# Fitting a minibinder to loops and strand edges

Loops and strand edges pose an awkward chemical problem. Their exposed backbone groups are content to hydrogen-bond with water, and their greasy side chains sit among charged ones. A binder has to replace that water without stranding polar atoms. Here, a 65-residue minibinder faces such a site on a MobA-like NTP transferase domain-containing protein from Actinomycetes.

Target: MPLPPLDLGAIILAGGTAARMGGVDKASIELHGRTLLTHTLDAVIDAGEVVVLGDWVATDRPVTFTREDPHHGGPVAGLLTGLDAFARSPRLVVVLAVDMPNVSMASLARLRAAVAERDGAVLCDLSGRRQLAMVLRADRLRAVRPAYGEEHGMPLHRLLDGLDLVDVPALGAEARDIDSWADLRDLAGPD

Starting binder: MKELIEKLAKKYGLPKNFKRQLEHLAKQVETEEEFLAIFEVHAKIFIKQRGNHPELYDKYVKKFQ

Structure prediction before any mutation:
Amino acid sequence: MPLPPLDLGAIILAGGTAARMGGVDKASIELHGRTLLTHTLDAVIDAGEVVVLGDWVATDRPVTFTREDPHHGGPVAGLLTGLDAFARSPRLVVVLAVDMPNVSMASLARLRAAVAERDGAVLCDLSGRRQLAMVLRADRLRAVRPAYGEEHGMPLHRLLDGLDLVDVPALGAEARDIDSWADLRDLAGPD
Amino acid sequence: MKELIEKLAKKYGLPKNFKRQLEHLAKQVETEEEFLAIFEVHAKIFIKQRGNHPELYDKYVKKFQ
């Protein structure tokens, strides 16, 4: 029996290191006693399939772990590797890095609503800078896919230039990312 | 479909977030046959994911055999 189509998939880019935090694996950094990966997985609980580009860890839901080949290919290579790893082709794909733990299910719902008839929606900070928090039409993403092998080292904006995206301003601390111990301390706040 | 999800969660001891994911997946299907086909795909992913943790395999995934 053929599988029904997948409405929403999620790709989590979890392979980064925090050079300004001693080179630690960002996904394993804890905020409020939970890893950044765990915070990110909570934001996509309504995704039917989740693919994580990063090292395997135990989770309490089905998650596919994979890695771009060759390793360290950058966000475009990771994103496209994730797109290929779904068991069912999604209509919409959430793409998230792990370093913005305040991106929530509500944040992503606003992005999803903003897609409308366009190719996708991307979260922007107060300066208008696009963040690695977006919802994309999978068919449009496939249509702008670079030639085999060209995705490695490609800057993300080069891929996104081929898509008709709406910029969605962040609310509150949604776009606040963790790149230093000071960032982590600030986001942890008073207990 | 809610009752079927409760049965599967109880039968296999599915963790809360697996159950929550199944609730969202159920909205995308019309028949129990379609849902069970999707569940099998996700059960296989879950088993593979847990292969490096044998004690969790016994708790969560052995029942899928």
């Amino acid at each position: 029996m053929p599988l029904p189509p997948l409405d929403l998939g999620a790709i989590i880019l979890a392979g980064g290191t925090a050079a300004r935090m001693g080179g630690v694996d960002k996904a394993s950094i804890e905020l409020h006693g939970r890893t950044l990966l765990t915070h990110t997985l909570d934001a996509v609980i309504d995704a039917g399939e989740v693919v994580v580009l990063g090292d395997w860890v135990a989770t309490d839901r089905p998650v596919t772990f994979t890695r771009e080949d060759p390793h360290h290919g950058g966000p475009v290579a990771g994103l496209l590797t994730g797109l290929d790893a779904f068991a069912r082709s999604p209509r919409l794909v959430v793409v998230l890095a792990v370093d913005m733990p305040n991106v929530s299910m509500a944040s992503l719902a606003r992005l999803r609503a903003a897609v409308a008839e366009r190719d996708g929606a991307v979260l922007c900070d107060l300066s208008g800078r696009r963040q690695l928090a977006m919802v994309l039409r999978a068919d449009r993403l496939r249509a702008v896919r670079p030639a085999y092998g060209e995705e490695h080292g490609m800057p993300l904006h080069r891929l996104l230039d081929g898509l008709d995206l709406v910029d969605v301003p962040a609310l509150g601390a949604e776009a606040r990312d963790i790149d230093s111990w000071a960032d982590l301390r600030d986001l942890a706040g008073p207990d | 479909m809610k009752e079927l999800i409760e049965k599967l969660a109880k039968k296999y001891g599915l963790p809360k977030n697996f159950k929550r994911q199944l609730e969202h997946l159920a909205k995308q299907v019309e028949t129990e046959e379609e849902f069970l086909a999707i569940f099998e795909v996700h059960a296989k992913i879950f088993i593979k994911q847990r292969g490096n943790h044998p004690e969790l395999y016994d708790k969560y995934v052995k029942k899928f055999q």

Every structure and binding effect described here is a computer prediction, with nothing measured. Each trial modifies the working design, the best so far, and is compared with it. Substitutions always refer to the binder.

## Helix 2 and the target's loops

What does Asn17Gly/Gln21Leu/Ile45Pro do to the starting design?

Prediction: It scores far below, with no reliable docked structure. Binder Asn17 and Gln21 had hydrogen-bonded to target Asp60 and Gly48, respectively. Neither new side chain can do that, and proline may disturb helix 3, so there are several suspects.

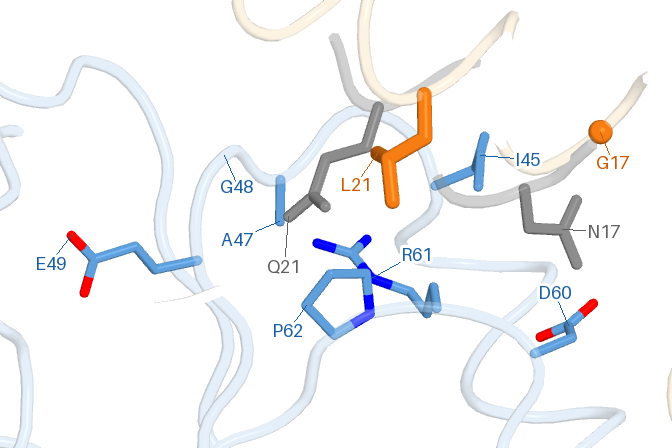
Gln21Leu and Asn17Gly near target Gly48, Asp60 and Pro62, with old side chains gray, new ones orange and target residues blue. In every panel, a dashed line is a polar contact in that particular model; the text follows the consensus of the predictions, so the two can differ.

How does Asn17Ser/Phe18Leu/His53Arg fare?

Prediction: This also scores far below, and its placement is uncertain. In the working design, binder Asn17 and Phe18 hold the target's Asp60–Pro62 stretch, while binder His53 rests on target Trp56 and Ala58. Disturbing either patch could be responsible.

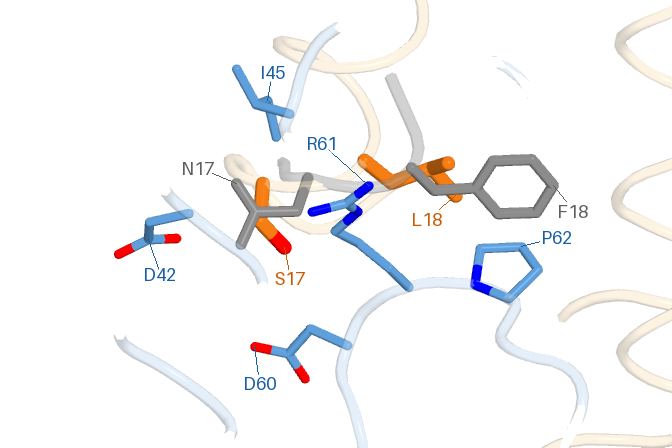
Asn17Ser and Phe18Leu beside target Asp60 and Pro62.

What about Gln21Arg/Phe46Trp/Phe64Asn?

Prediction: The variant scores above the working design and replaces it. Binder Arg21 trades a hydrogen bond with target Gly48 for bonds to the backbone of target Ile45 and Asp46, despite the like charge of target Arg61 nearby. The binder's larger Trp46 ring extends its coverage from target Arg61 and Pro62 to Thr59 and Asp60. Either could help; binder position 64 has no lasting contact.

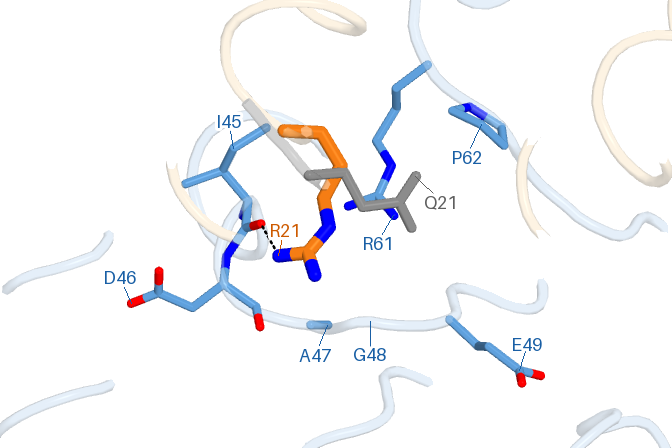
Gln21Arg among target Ile45, Asp46, Gly48 and Arg61.

Does Arg21Met/Tyr57Leu/Tyr60Pro change anything?

Prediction: It scores about level and is not kept. Binder Met21 gives up arginine's hydrogen bonds but removes the charge repulsion and lies against target Arg61 and Pro62, perhaps an even trade. Binder positions 57 and 60 stay clear of the target.

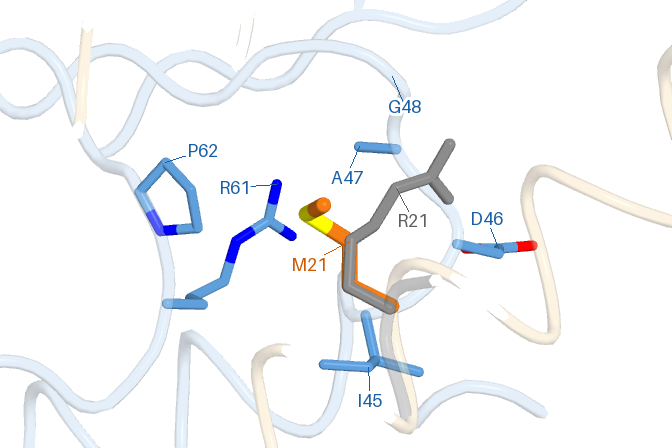
Arg21Met near target Ile45, Arg61 and Pro62.

Where does Asn17Gly/Tyr57Met land?

Prediction: It scores above, and both substitutions carry forward. Binder Gly17 loses asparagine's hydrogen bonds to target Asp42 and Asp60, and only grazes the surface. Flexible binder Met57, however, reaches target Trp56 and Ala58, where tyrosine made no steady contact. That nonpolar packing may supply the gain, though glycine may also ease the fit.

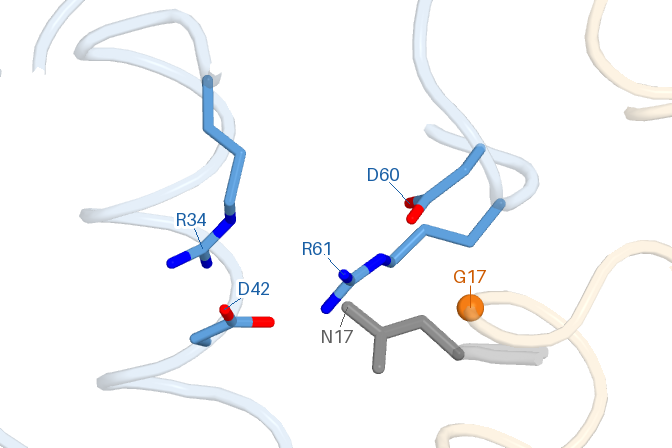
Asn17Gly near target Asp42, Asp60 and Arg61.

## Helices 2 and 3 across the middle of the site

What follows from Arg21Gln/Trp46Phe/Met57Tyr?

Prediction: Restoring these starting residues scores far below the working design. Binder position 21 loses its bonds to the target's Ile45, Ala47 and Gly48 backbone, the smaller ring at binder 46 leaves target Asp60, and binder 57 releases target Trp56 and Ala58. The losses cannot be weighed separately.

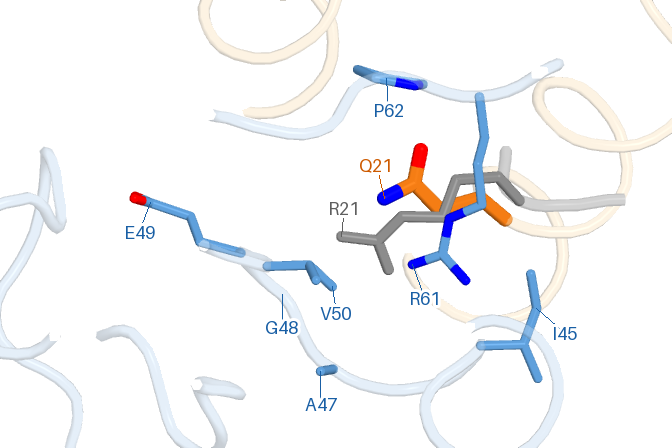
Arg21Gln beside target Ile45, Ala47, Gly48 and Pro62.

How does Ile38Leu/Gln49Leu compare?

Prediction: The pair scores far below. Binder Leu38 still touches target Pro4. Binder Leu49 settles against target Trp56 and Phe65 but cannot reproduce glutamine's hydrogen bond to the target's Val63 backbone. Nonpolar contact seems a poor replacement for a polar partner at this strand edge.

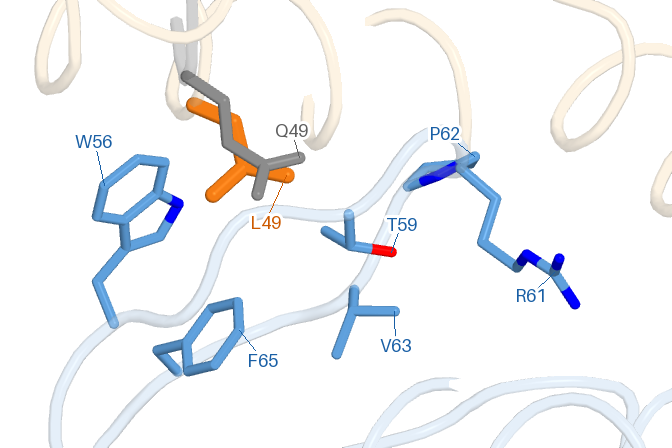
Gln49Leu near target Trp56, Val63 and Phe65.

What happens with Gly17Trp/Leu25Gln/Gln28Lys?

Prediction: It scores far below, and no convincing complex emerges. Tryptophan may crowd the spot where binder Gly17 skims target Asp60 and Arg61. The other substitutions alter binder Leu25, which lay on target Gly48, and binder Gln28, which bonded to the target's Asp46 backbone.

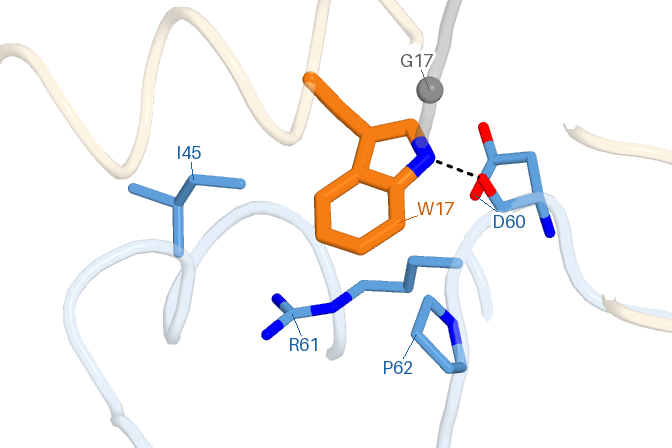
Gly17Trp beside target Asp60 and Arg61.

And the chemically conservative Phe18Leu/Arg20Lys?

Prediction: This too scores far below, without a dependable binding position. Binder Phe18 had covered target Arg61 and Pro62, and binder Arg20 formed a salt bridge with target Asp42. Leucine lacks the flat ring and lysine the forked guanidinium group, so shape may matter beyond greasiness and charge.

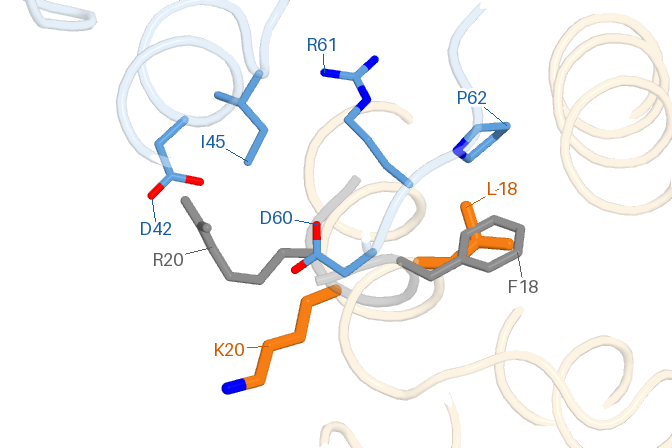
Phe18Leu and Arg20Lys near target Asp42, Arg61 and Pro62.

What does His42Gln/Leu56Glu bring?

Prediction: It scores above and becomes the working design. Binder Gln42 keeps histidine's contact with target Pro62 and adds a hydrogen bond to the target's Gly48 backbone, a plausible benefit of its flexible amide. Binder Glu56 leans on target Trp56, as leucine did.

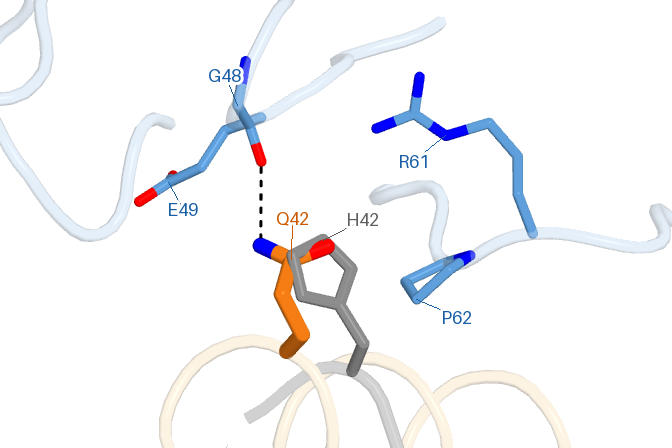
His42Gln near target Gly48 and Pro62.

How does Arg21Asn/Ile38Val/Val41Phe turn out?

Prediction: The trio scores above and is adopted. Binder Asn21 bonds to the backbone of target Ile45 and Ala47 without putting positive charge near target Arg61. Binder Val38 touches target Leu3 and Leu6 as well as Pro4, while binder Phe41 adds target Glu49 and Ala87 to valine's Leu3 and Arg88 contacts. Better filling of this largely nonpolar corner may share the credit.

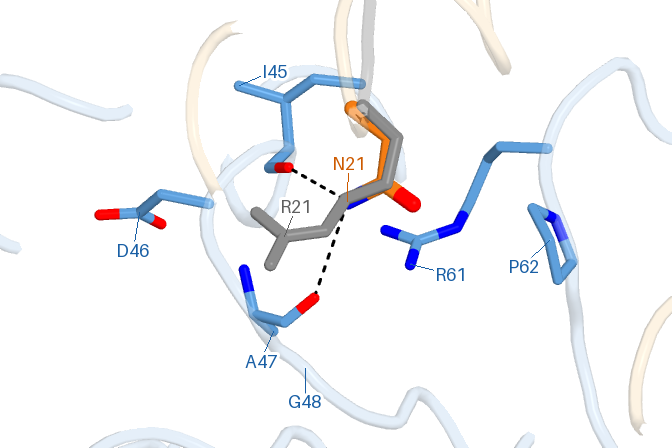
Arg21Asn beside target Ile45, Ala47 and Arg61.

What is the effect of Phe18Ile/Leu25Gln/Val29Ser?

Prediction: The result scores far below. Binder Ile18 retains the backbone bond to target Asp60 and contact with Pro62, and binder Gln25 gains a bond to the target's Asp46 backbone. But binder Gln28 loses its own bond there, and binder Ser29 lets go of target Pro4. These shifts only partly explain so large a drop.

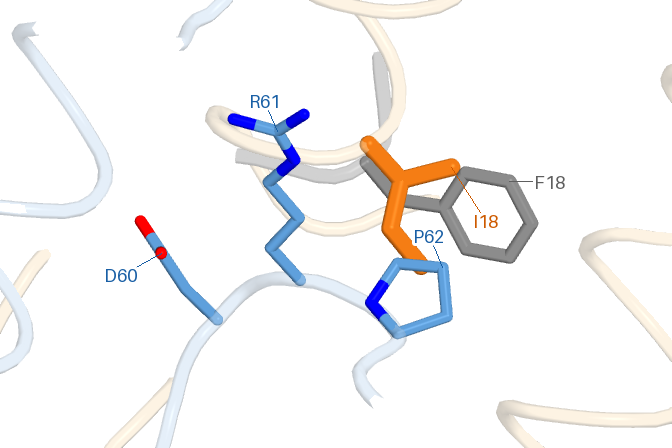
Phe18Ile against target Asp60 and Pro62.

## Helix 4 and the flanks

Where does Pro15Gln/Gln28Met/Tyr60Arg fall?

Prediction: It scores far below, with no trustworthy docking. Binder Pro15 had rested on target Asp60, and binder Tyr60 had come to cover target Ala58 through Asp60. Both rings disappear, along with binder Gln28's ability to bond to target Asp46.

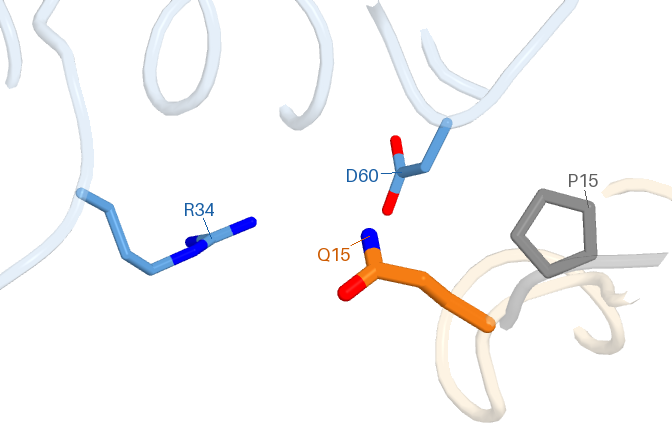
Pro15Gln near target Asp60, with the variant laid onto the earlier design's pose.

What about Asn21Gln/Glu56Ser/Tyr60Phe?

Prediction: This scores below the working design. Binder Ser56 and Phe60 keep their predecessors' contacts, but binder Gln21 loses the bonds to the target's Ile45 and Ala47 backbone. One extra methylene may put the amide out of position.

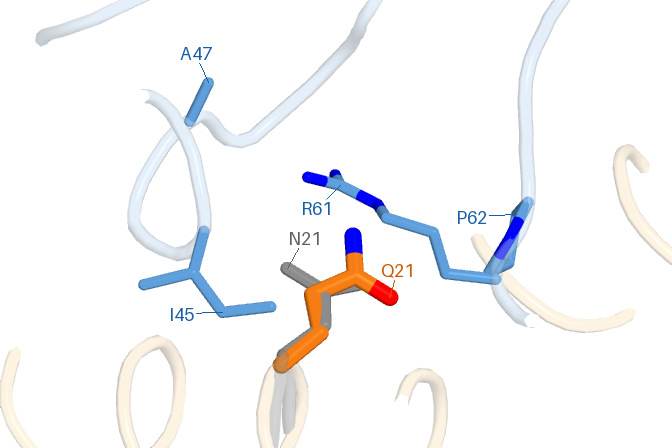
Asn21Gln near target Ile45, Ala47 and Arg61.

How does Ile45Pro/Tyr60Ile do?

Prediction: It scores below. Binder Pro45 hardly reaches target Pro62 and Val63, which isoleucine covered, and it removes a backbone hydrogen-bond donor from helix 3. Binder Ile60 loses tyrosine's contact with target Thr59. Thinner packing at both spots is a reasonable explanation.

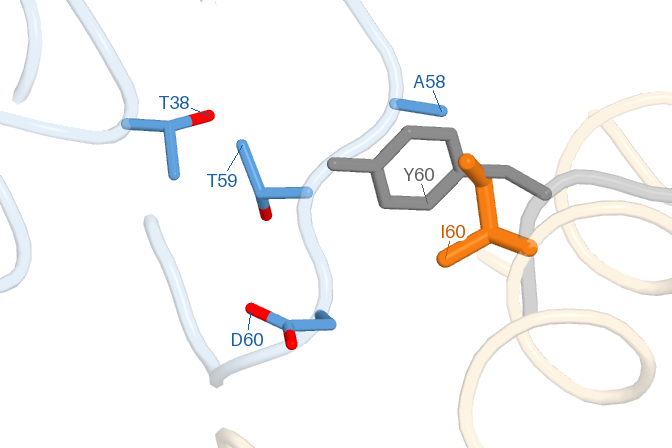
Tyr60Ile beside target Ala58, Thr59 and Asp60.

What comes of Phe41Met/Met57Tyr?

Prediction: The pair scores below. Binder Met41 keeps only target Leu3, abandoning Glu49, Ala87 and Arg88. Binder Tyr57 this time holds target Trp56 and Ala58 and bonds to the Thr59 backbone, which makes the missing phenylalanine the likelier cause.

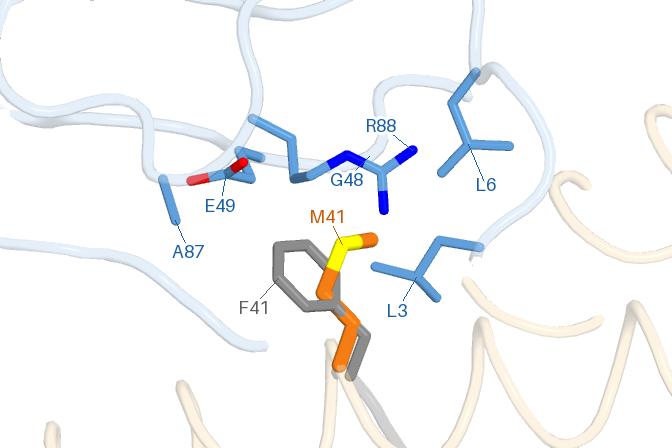
Phe41Met among target Leu3, Glu49, Ala87 and Arg88.

## The whole interface

The best design is the one reached with Arg21Asn/Ile38Val/Val41Phe. It scores far above the start, with a confidently modelled interface, and carries Asn17Gly, Gln21Asn, Ile38Val, Val41Phe, His42Gln, Phe46Trp, Leu56Glu, Tyr57Met and Phe64Asn.

Final binder: MKELIEKLAKKYGLPKGFKRNLEHLAKQVETEEEFLAVFEFQAKIWIKQRGNHPEEMDKYVKKNQ

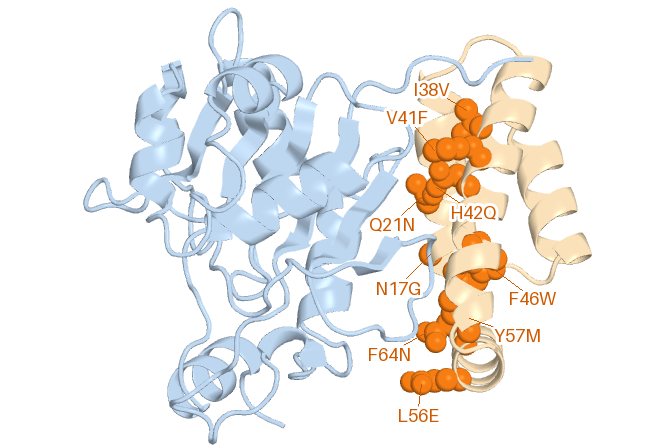
The final complex, with the target pale blue, the binder pale orange and side chains that differ from the start as orange spheres.

Because substitutions came in groups, the lessons for single positions are inferences. The predictions favor neutral amides facing the target's exposed backbone: binder Asn21, Gln28 and Gln42 along target Ile45–Gly48, and binder Gln49 at target Val63. Binder Arg20 supplies a salt bridge to target Asp42.

They also favor broad nonpolar coverage. Binder Phe18, Trp46 and Tyr60 lay rings over the target's Ala58–Pro62 loop, with binder Pro15 and Ile45 alongside and little Gly17 bonding through its backbone to target Asp60. Binder Val38 and Phe41 fill the corner by target Leu3, and flexible binder Met57 meets target Trp56.

On the binder, the predictions argue against replacing the rings at 18 and 41 with nonaromatic side chains, and against tryptophan at 17, glutamine at 21 or 25, proline at 45 and leucine at 49.